Side-chain changes in a minibinder against an Arabidopsis lipid transfer protein

The target is non-specific lipid transfer protein GPI-anchored 8 from Arabidopsis thaliana: QFFGDVQQAMRCVAKLMPCQPYIHLSIPPPPLCCNPMKQIAEKDVSCLCTAFKHPDLLRFLALTKENAIKILDSCGINHDPSVCNKTNPSSPAALPEAATS

The starting minibinder has 89 residues: SLEEEMEKAIERQKEIFKRWVKALRTLLRKVVEKEPAGKGLSEKEISEAVEKLYEEAIEKLKRINAAVLAELLRIHKIVHRAEQAAKNQ

A model of the two together, with the target as the first chain:
Amino acid sequence: QFFGDVQQAMRCVAKLMPCQPYIHLSIPPPPLCCNPMKQIAEKDVSCLCTAFKHPDLLRFLALTKENAIKILDSCGINHDPSVCNKTNPSSPAALPEAATS
Amino acid sequence: SLEEEMEKAIERQKEIFKRWVKALRTLLRKVVEKEPAGKGLSEKEISEAVEKLYEEAIEKLKRINAAVLAELLRIHKIVHRAEQAAKNQ
């Protein structure tokens, strides 16, 4: 079966779901949210980037890159906010120029 | 108030989960159809892939939702007690 990227994105989405209520709350997220986010930040950042390639999944979570960064900050997790965009220079002409019409 | 925010968050999470359950197959189909691997598949093959992905996801979503609601309810109880104590001062 050739949908490993989709399965991986769904696993990443599932790890982010415990954080969803705290996007709009004024309290810090609990360990139920922060522990999976820490695992992603330490060992699995590509998982988050894979999820961002599927905008329908992000919309499903009501999650943006900015919201995810805010949660990481609230959890006290050190991170590079540009990791998904900045590390793909091998195709600089493809991403922005392919989007122009 | 924070207690009102927590009550709204609990109700929002219940509604979000209902929407997740209703929308999950349609969402997965959209994602599968957009993947390069999905472009050469027949309608039957796409539906089979979607159902397999759905079956793997739905039980995990149920467990996650239950854990999320339990934590929100726990925090709500703490907030309610704190607000009651503040009113009694």

The binder lays two helices across a largely hydrophobic site. Target F3, V6 and Q7 form one end, target M10, M17, P18, P21 and F60 span the middle, and a loop carrying target L25 and I27 forms the other end. Target D5 and D56 add negative charge. Throughout, residues not marked as the target's belong to the binder.

Every structure and outcome here reflects how a prediction model sees the interface, and none comes from an experiment. Each candidate is made from, and compared with, the best design so far, called the parent.

1. L2T, L53Q and L72K replace three leucines. L2 in helix 1 touches target I27, while in helix 2, L53 meets target V6 and Q7, and L72 meets target P21 and Y22. The combination is predicted to be severely damaging, and the start remains the parent. The binder can no longer be placed reliably. Losing hydrophobic contacts at both ends probably explains this, though no single mutation can be blamed.

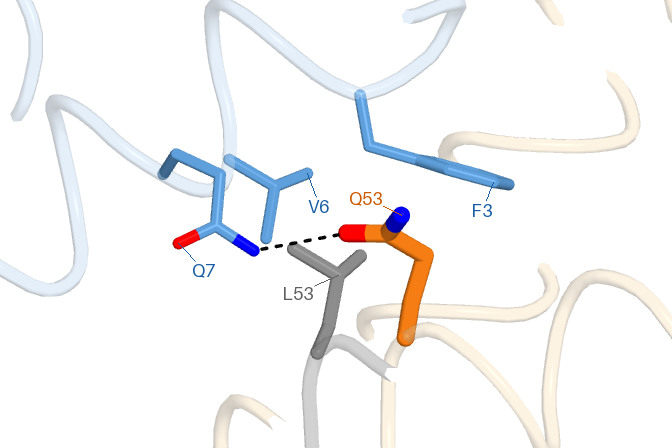
L53Q beside target F3, V6 and Q7, with the old side chain in gray, the new one in orange and target residues in blue. Throughout, dashed lines are the polar contacts of just the one model drawn; a bond that most other predictions lack is treated as absent in the text.

2. W20M changes a helix 1 tryptophan that lies against target M17 and F60 and hydrogen bonds to the latter's backbone. The mutation is predicted to boost binding and is carried forward. Methionine keeps both neighbors without the hydrogen bond, and F17 and N65 now reach target M17 as binder L61 loses it. A slimmer side chain may let the helices settle more comfortably here.

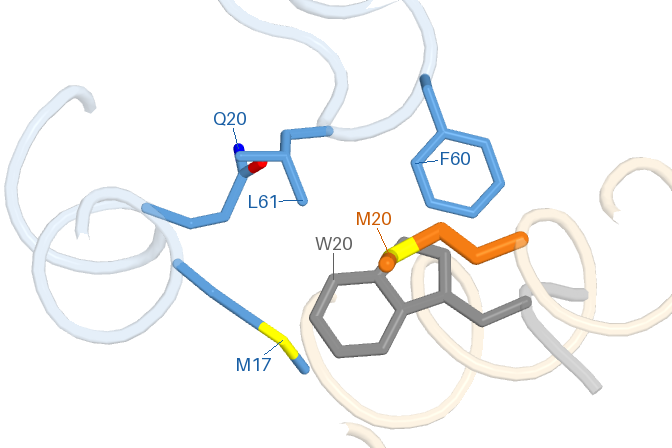
W20M with target M17, Q20, F60 and L61.

3. I16V, I75T and A86K come together. I16 in helix 1 grazes target Q20 and A62; in helix 2, I75 rests on target I27 and A86 has no lasting contact. The predicted effect is neutral, so the parent stays. V16 skims target Q20, T75 only brushes target I27, and K86 finds no partner. Gains elsewhere, including a salt bridge from K34 to target D56, may offset the looser packing.

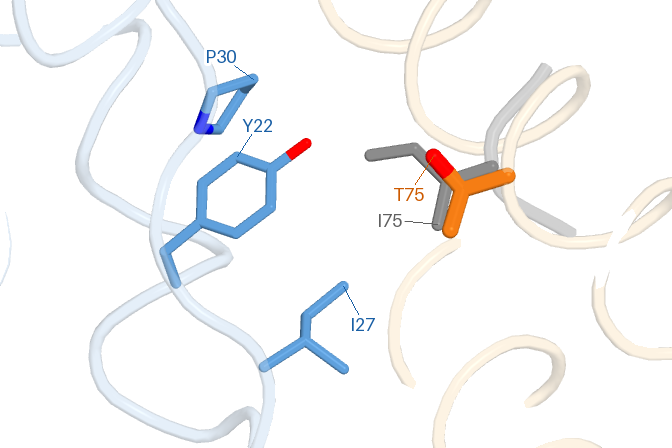
I75T near target Y22, I27 and P30.

4. L53I, I64M and N65W all fall in helix 2. L53 contacts target F3 and Q7, I64 covers target A14, M17 and P18, and N65 touches target M17. This candidate is a poorer predicted binder and is dropped. I53 meets target V6 and Q7. M64 and W65 both touch target M17, but F17 and M20 lose it, suggesting that the added bulk crowds out helix 1.

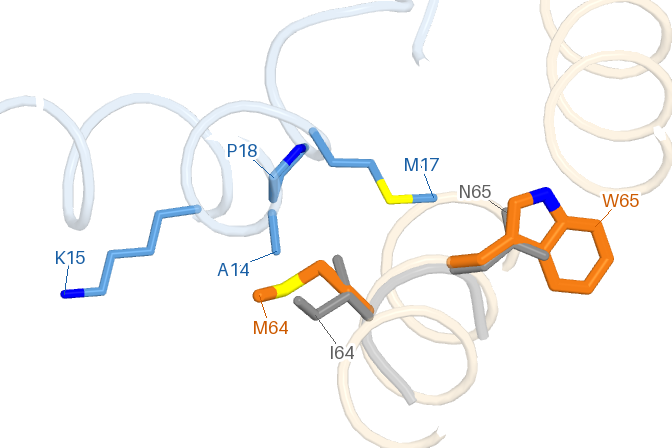
I64M and N65W with target A14, K15, M17 and P18.

5. K34E and K60E reverse two charges, and V68I enlarges a helix 2 side chain. K34 in helix 1 has no steady partner, K60 in helix 2 grazes target R11, and V68 sits on target P18 and P21. The set is predicted to be advantageous and becomes the parent. I68 keeps both prolines and adds target M17, a plausible source of the gain, though it is not tested alone. The glutamates offer no obvious explanation: E60 makes no lasting contact, and E34 lies near the similarly charged target D56.

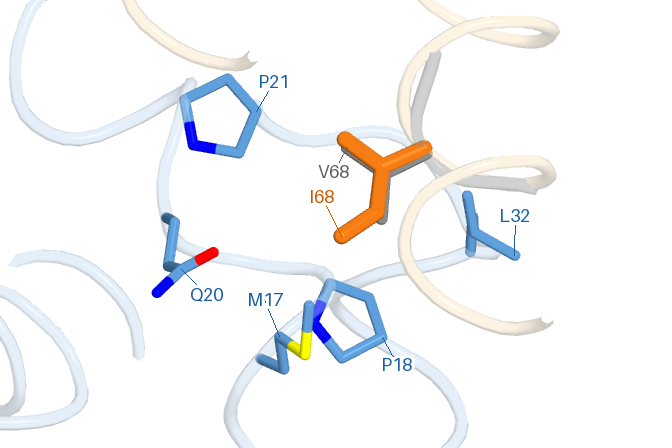
V68I among target M17, P18, Q20, P21 and L32.

6. A49V, I64F and I75F add bulk along helix 2. A49 touches target F3, I64 meets target A14, M17 and P18, and I75 meets target Y22 and I27. The predicted effect is strongly negative, and none is kept. V49 retains its contact, F64 additionally reaches target K15, and F75 loses target Y22. F17 again comes away from target M17, so oversized side chains may be propping the interface open.

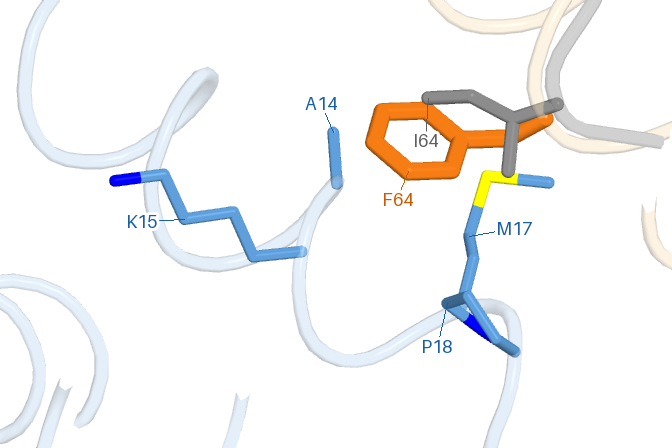
I64F beside target A14, K15, M17 and P18.

7. I16H replaces a helix 1 isoleucine that leans on target A62. It is predicted to be tolerated, with no gain, and is not adopted. Histidine touches target L61 and A62, while hydrogen bonds elsewhere are both made and lost. This position apparently does not require an aliphatic side chain.

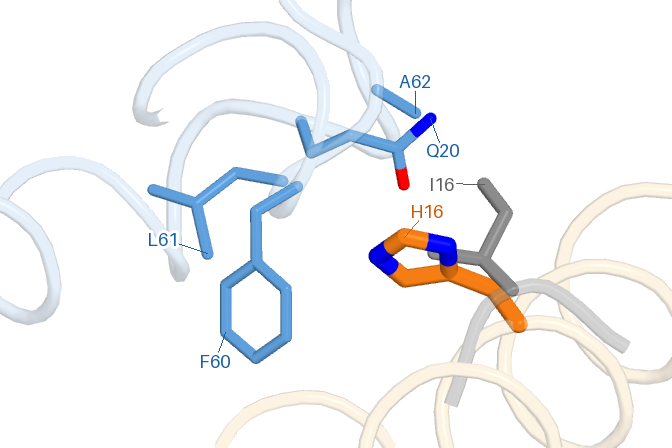
I16H with target Q20, F60, L61 and A62.

8. I16K puts a charge at the same contact with target A62. Predicted binding is essentially unchanged, and the parent keeps isoleucine. Lysine makes only glancing contact with target Q20 and A62, which suggests a rim position where a polar tip can stay in water.

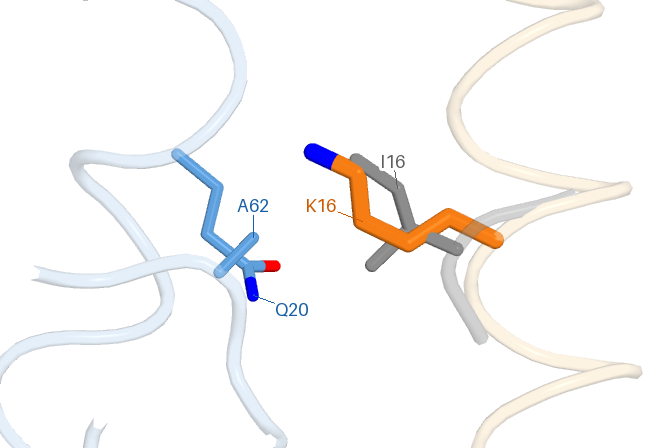
I16K near target Q20 and A62.

9. A23W, L24M and L27M alter three helix 1 residues surrounding target F60. L24 also touches target M10, and L27 touches target D56 and L57. The predicted effect is neutral, leaving the parent in place. W23 merely brushes target F60, M24 keeps only that ring, and M27 keeps only target D56. New contacts elsewhere, such as M20 with target L61, may compensate.

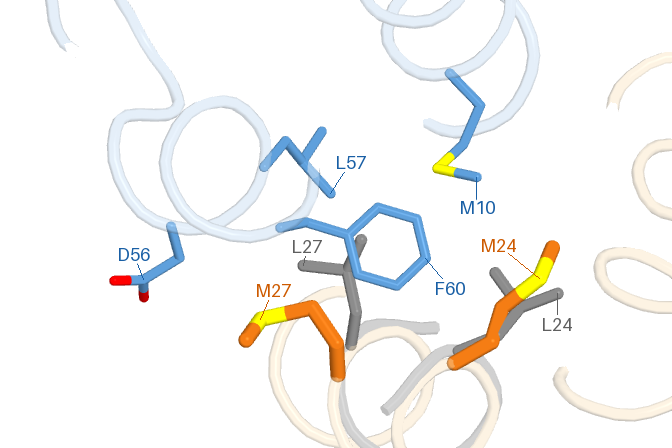
L27M and L24M with target M10, D56, L57 and F60.

10. I68W changes the isoleucine seated on target M17, P18 and P21. This single mutation is predicted to diminish binding sharply and is discarded. No dependable bound arrangement emerges. Prolines make a rigid surface, and a space that accepts valine or isoleucine probably cannot open enough for an indole ring.

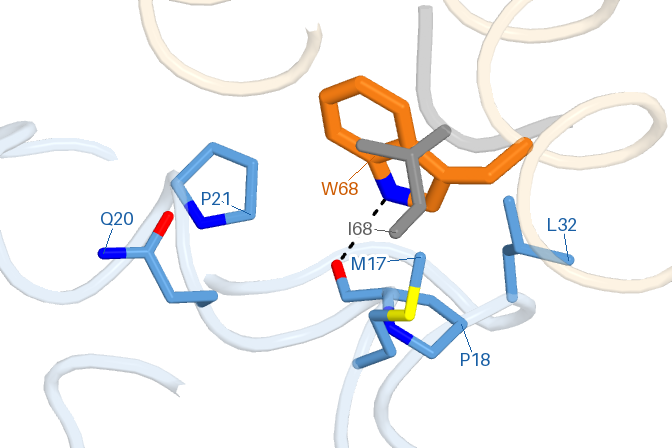
I68W among target M17, P18, Q20, P21 and L32.

11. F17M, L27V and E35K lie in helix 1. F17 touches target M17, and L27 meets target D56, L57 and F60. E35 lies against target F3, D5 and V6 and hydrogen bonds to the last one's backbone. The candidate is probably a poorer predicted binder, so the parent stands. Binder M17 has no steady contact, and V27 keeps only target F60. K35 forms a salt bridge with target D5 but lacks the backbone bond. The lost contacts may outweigh the better charge pairing.

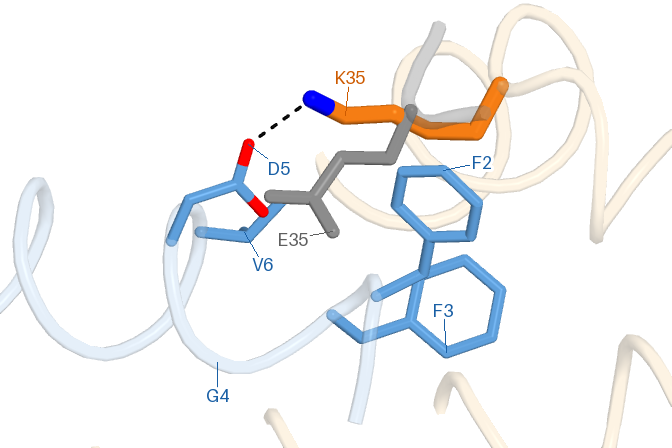
E35K beside target F2, F3, G4, D5 and V6.

12. A23G and L27V trim helix 1, and I78E adds a charge to helix 2. A23 touches target F60, L27 touches target D56, L57 and F60, and I78 has no regular partner. The set is predicted to be tolerated, without benefit, and is left behind. G23 hardly reaches the ring and E78 stays unengaged, while V27 keeps all of leucine's neighbors. A shorter side chain therefore seems adequate at 27 in this setting.

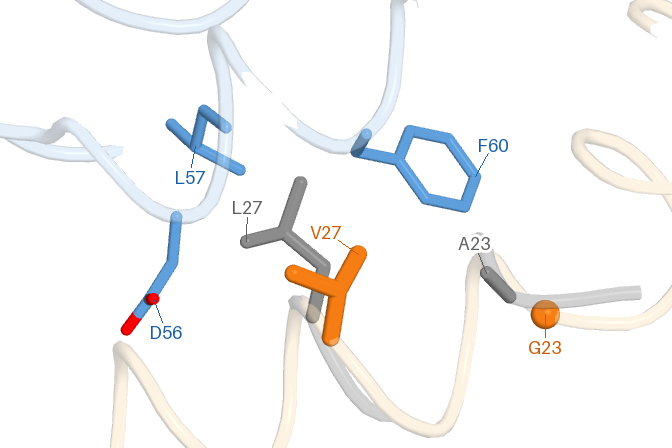
L27V and A23G with target D56, L57 and F60.

13. P36A changes a helix 1 proline with no steady contact, alongside A57N and I64V in helix 2. A57 grazes target M10, and I64 covers target A14, M17 and P18. The predicted effect is positive, and all three pass into the parent. N57 hydrogen bonds to target Q7 and rests against target M10, V64 retains target M17 and P18, and A36 brushes target F3. The new bond, less crowding at 64 and alanine's preference for helices could each contribute.

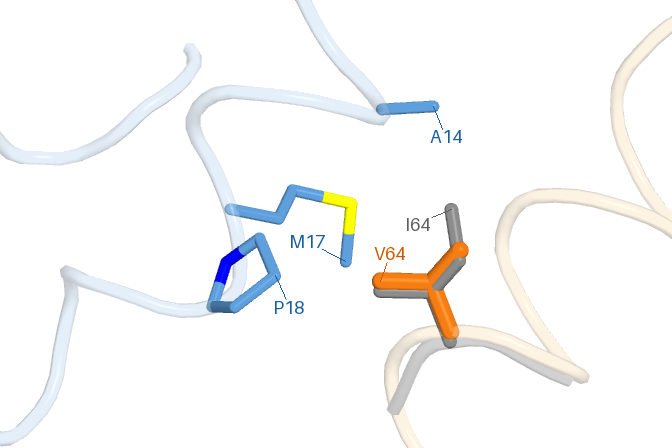
I64V beside target A14, M17 and P18.

14. V31L lengthens a helix 1 residue touching target V6. It is predicted to boost binding slightly and is kept. Leucine has the same partner, but nearby E35 gains hydrogen bonds to the backbone of target G4, D5 and V6. The benefit may be indirect, positioning that carboxylate at the start of a target helix, where backbone NH groups are available.

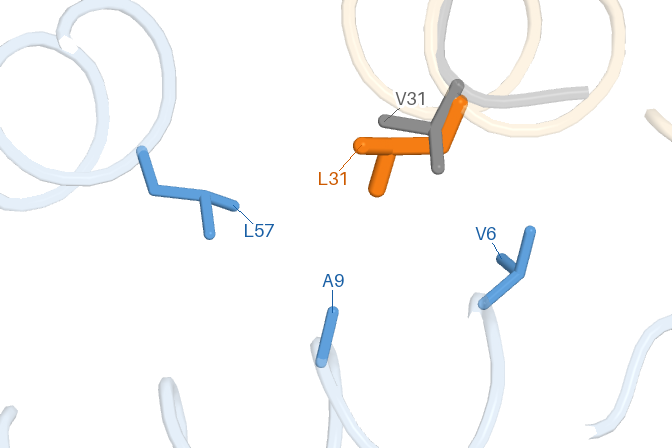
V31L with target V6, A9 and L57.

15. L24M, now alone, replaces the leucine bridging target M10 and F60. The predicted effect is negligible, and leucine stays. Methionine holds only target F60, while E60 picks up target A14. As in candidate 9, this position's contact with target M10 seems dispensable.

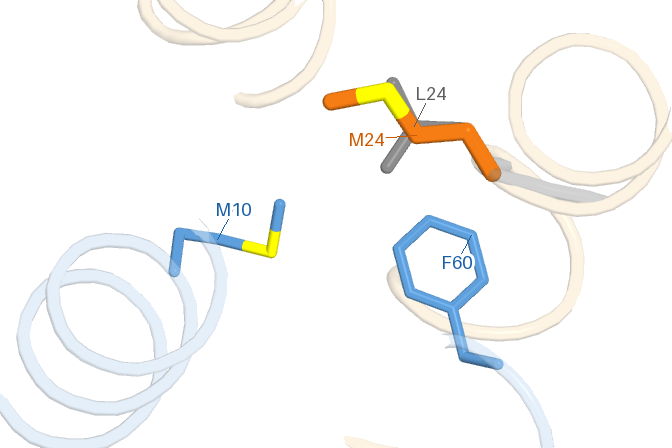
L24M near target M10 and F60.

16. M20T shortens the side chain lying against target M17 and F60. The candidate is neither a better nor a poorer predicted binder, so methionine remains. Threonine touches only target F60. The earlier gain from W20M may thus owe more to removing tryptophan than to anything specific to methionine.

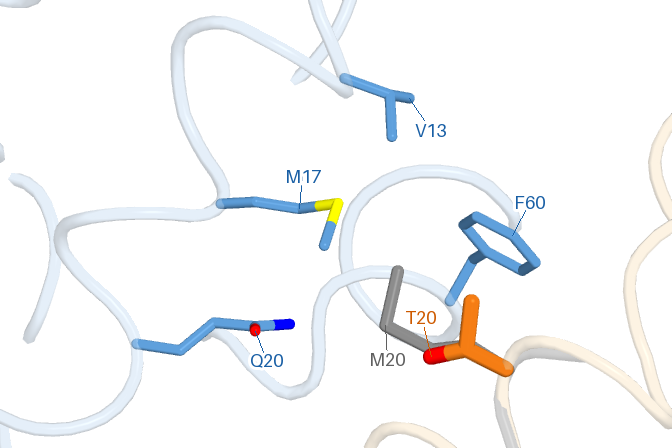
M20T with target V13, M17, Q20 and F60.

17. A9W in helix 1 joins I68L and E71F in helix 2. A9 touches target L25, I68 covers target M17, P18 and P21, and E71 meets target P30 and L32. Together they are predicted to be damaging and are not retained. W9 adds target H24 and F71 keeps the same neighbors, but L68 loses target M17. L2, E5 and M6 also lose contacts with the target loop, perhaps because W9 pushes that end of the helix away.

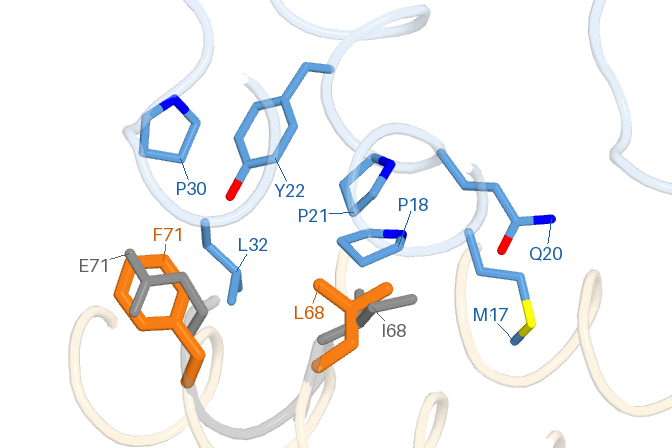
I68L and E71F with target residues including M17, P18, P21, P30 and L32.

18. L24F puts a ring in place of the leucine touching target M10 and F60. It is predicted to be tolerated, with no advantage, and the parent is unchanged. F24 keeps both partners, while A23 loses target F60. Position 24 appears to accept several hydrophobic shapes.

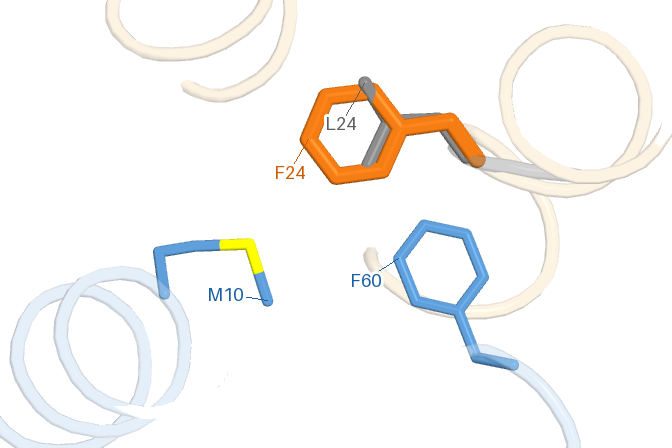
L24F beside target M10 and F60.

The best design overall is candidate 14, which carries W20M, V31L, K34E, P36A, A57N, K60E, I64V and V68I. It is a far better predicted binder than the start, with a confidently modelled interface.

Its sequence is: SLEEEMEKAIERQKEIFKRMVKALRTLLRKLVEEEAAGKGLSEKEISEAVEKLYEENIEELKRVNAAILAELLRIHKIVHRAEQAAKNQ

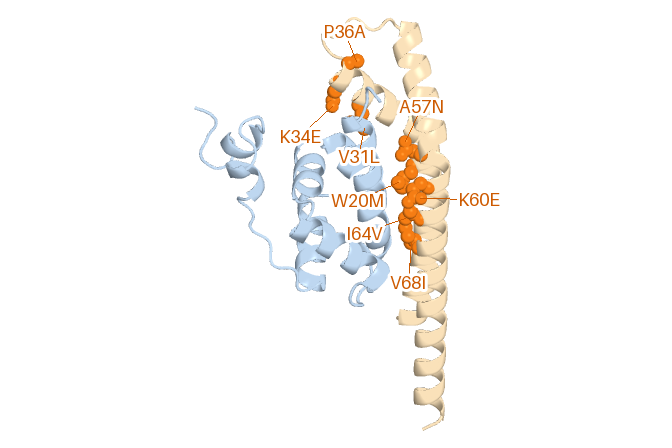
The whole final complex, with the target pale blue, the binder pale orange and side chains that differ from the start as orange spheres.

For this target, the predictions favor moderately sized hydrophobic side chains over the ridge of target M17, P18 and P21: isoleucine at 68 and valine at 64, with F17 approaching from the other helix. At 20, methionine is preferred to tryptophan, and threonine does about as well as methionine. They also favor keeping the leucines at 2, 53 and 72, although these are only tested together.

Around target F3 to Q7, the favored arrangement combines L31 with polar groups that have specific partners: E35 for the target backbone, and E56 and N57 for target Q7. Position 16 accepts polar or charged residues, and 23, 24 and 27 allow varied nonpolar shapes around target F60.

The clearest thing to avoid is tryptophan at 68. Combinations that add bulk at 64, or large aromatics facing the target loop, also fare poorly in the predictions, probably because a contact gained by one large side chain can cost others elsewhere.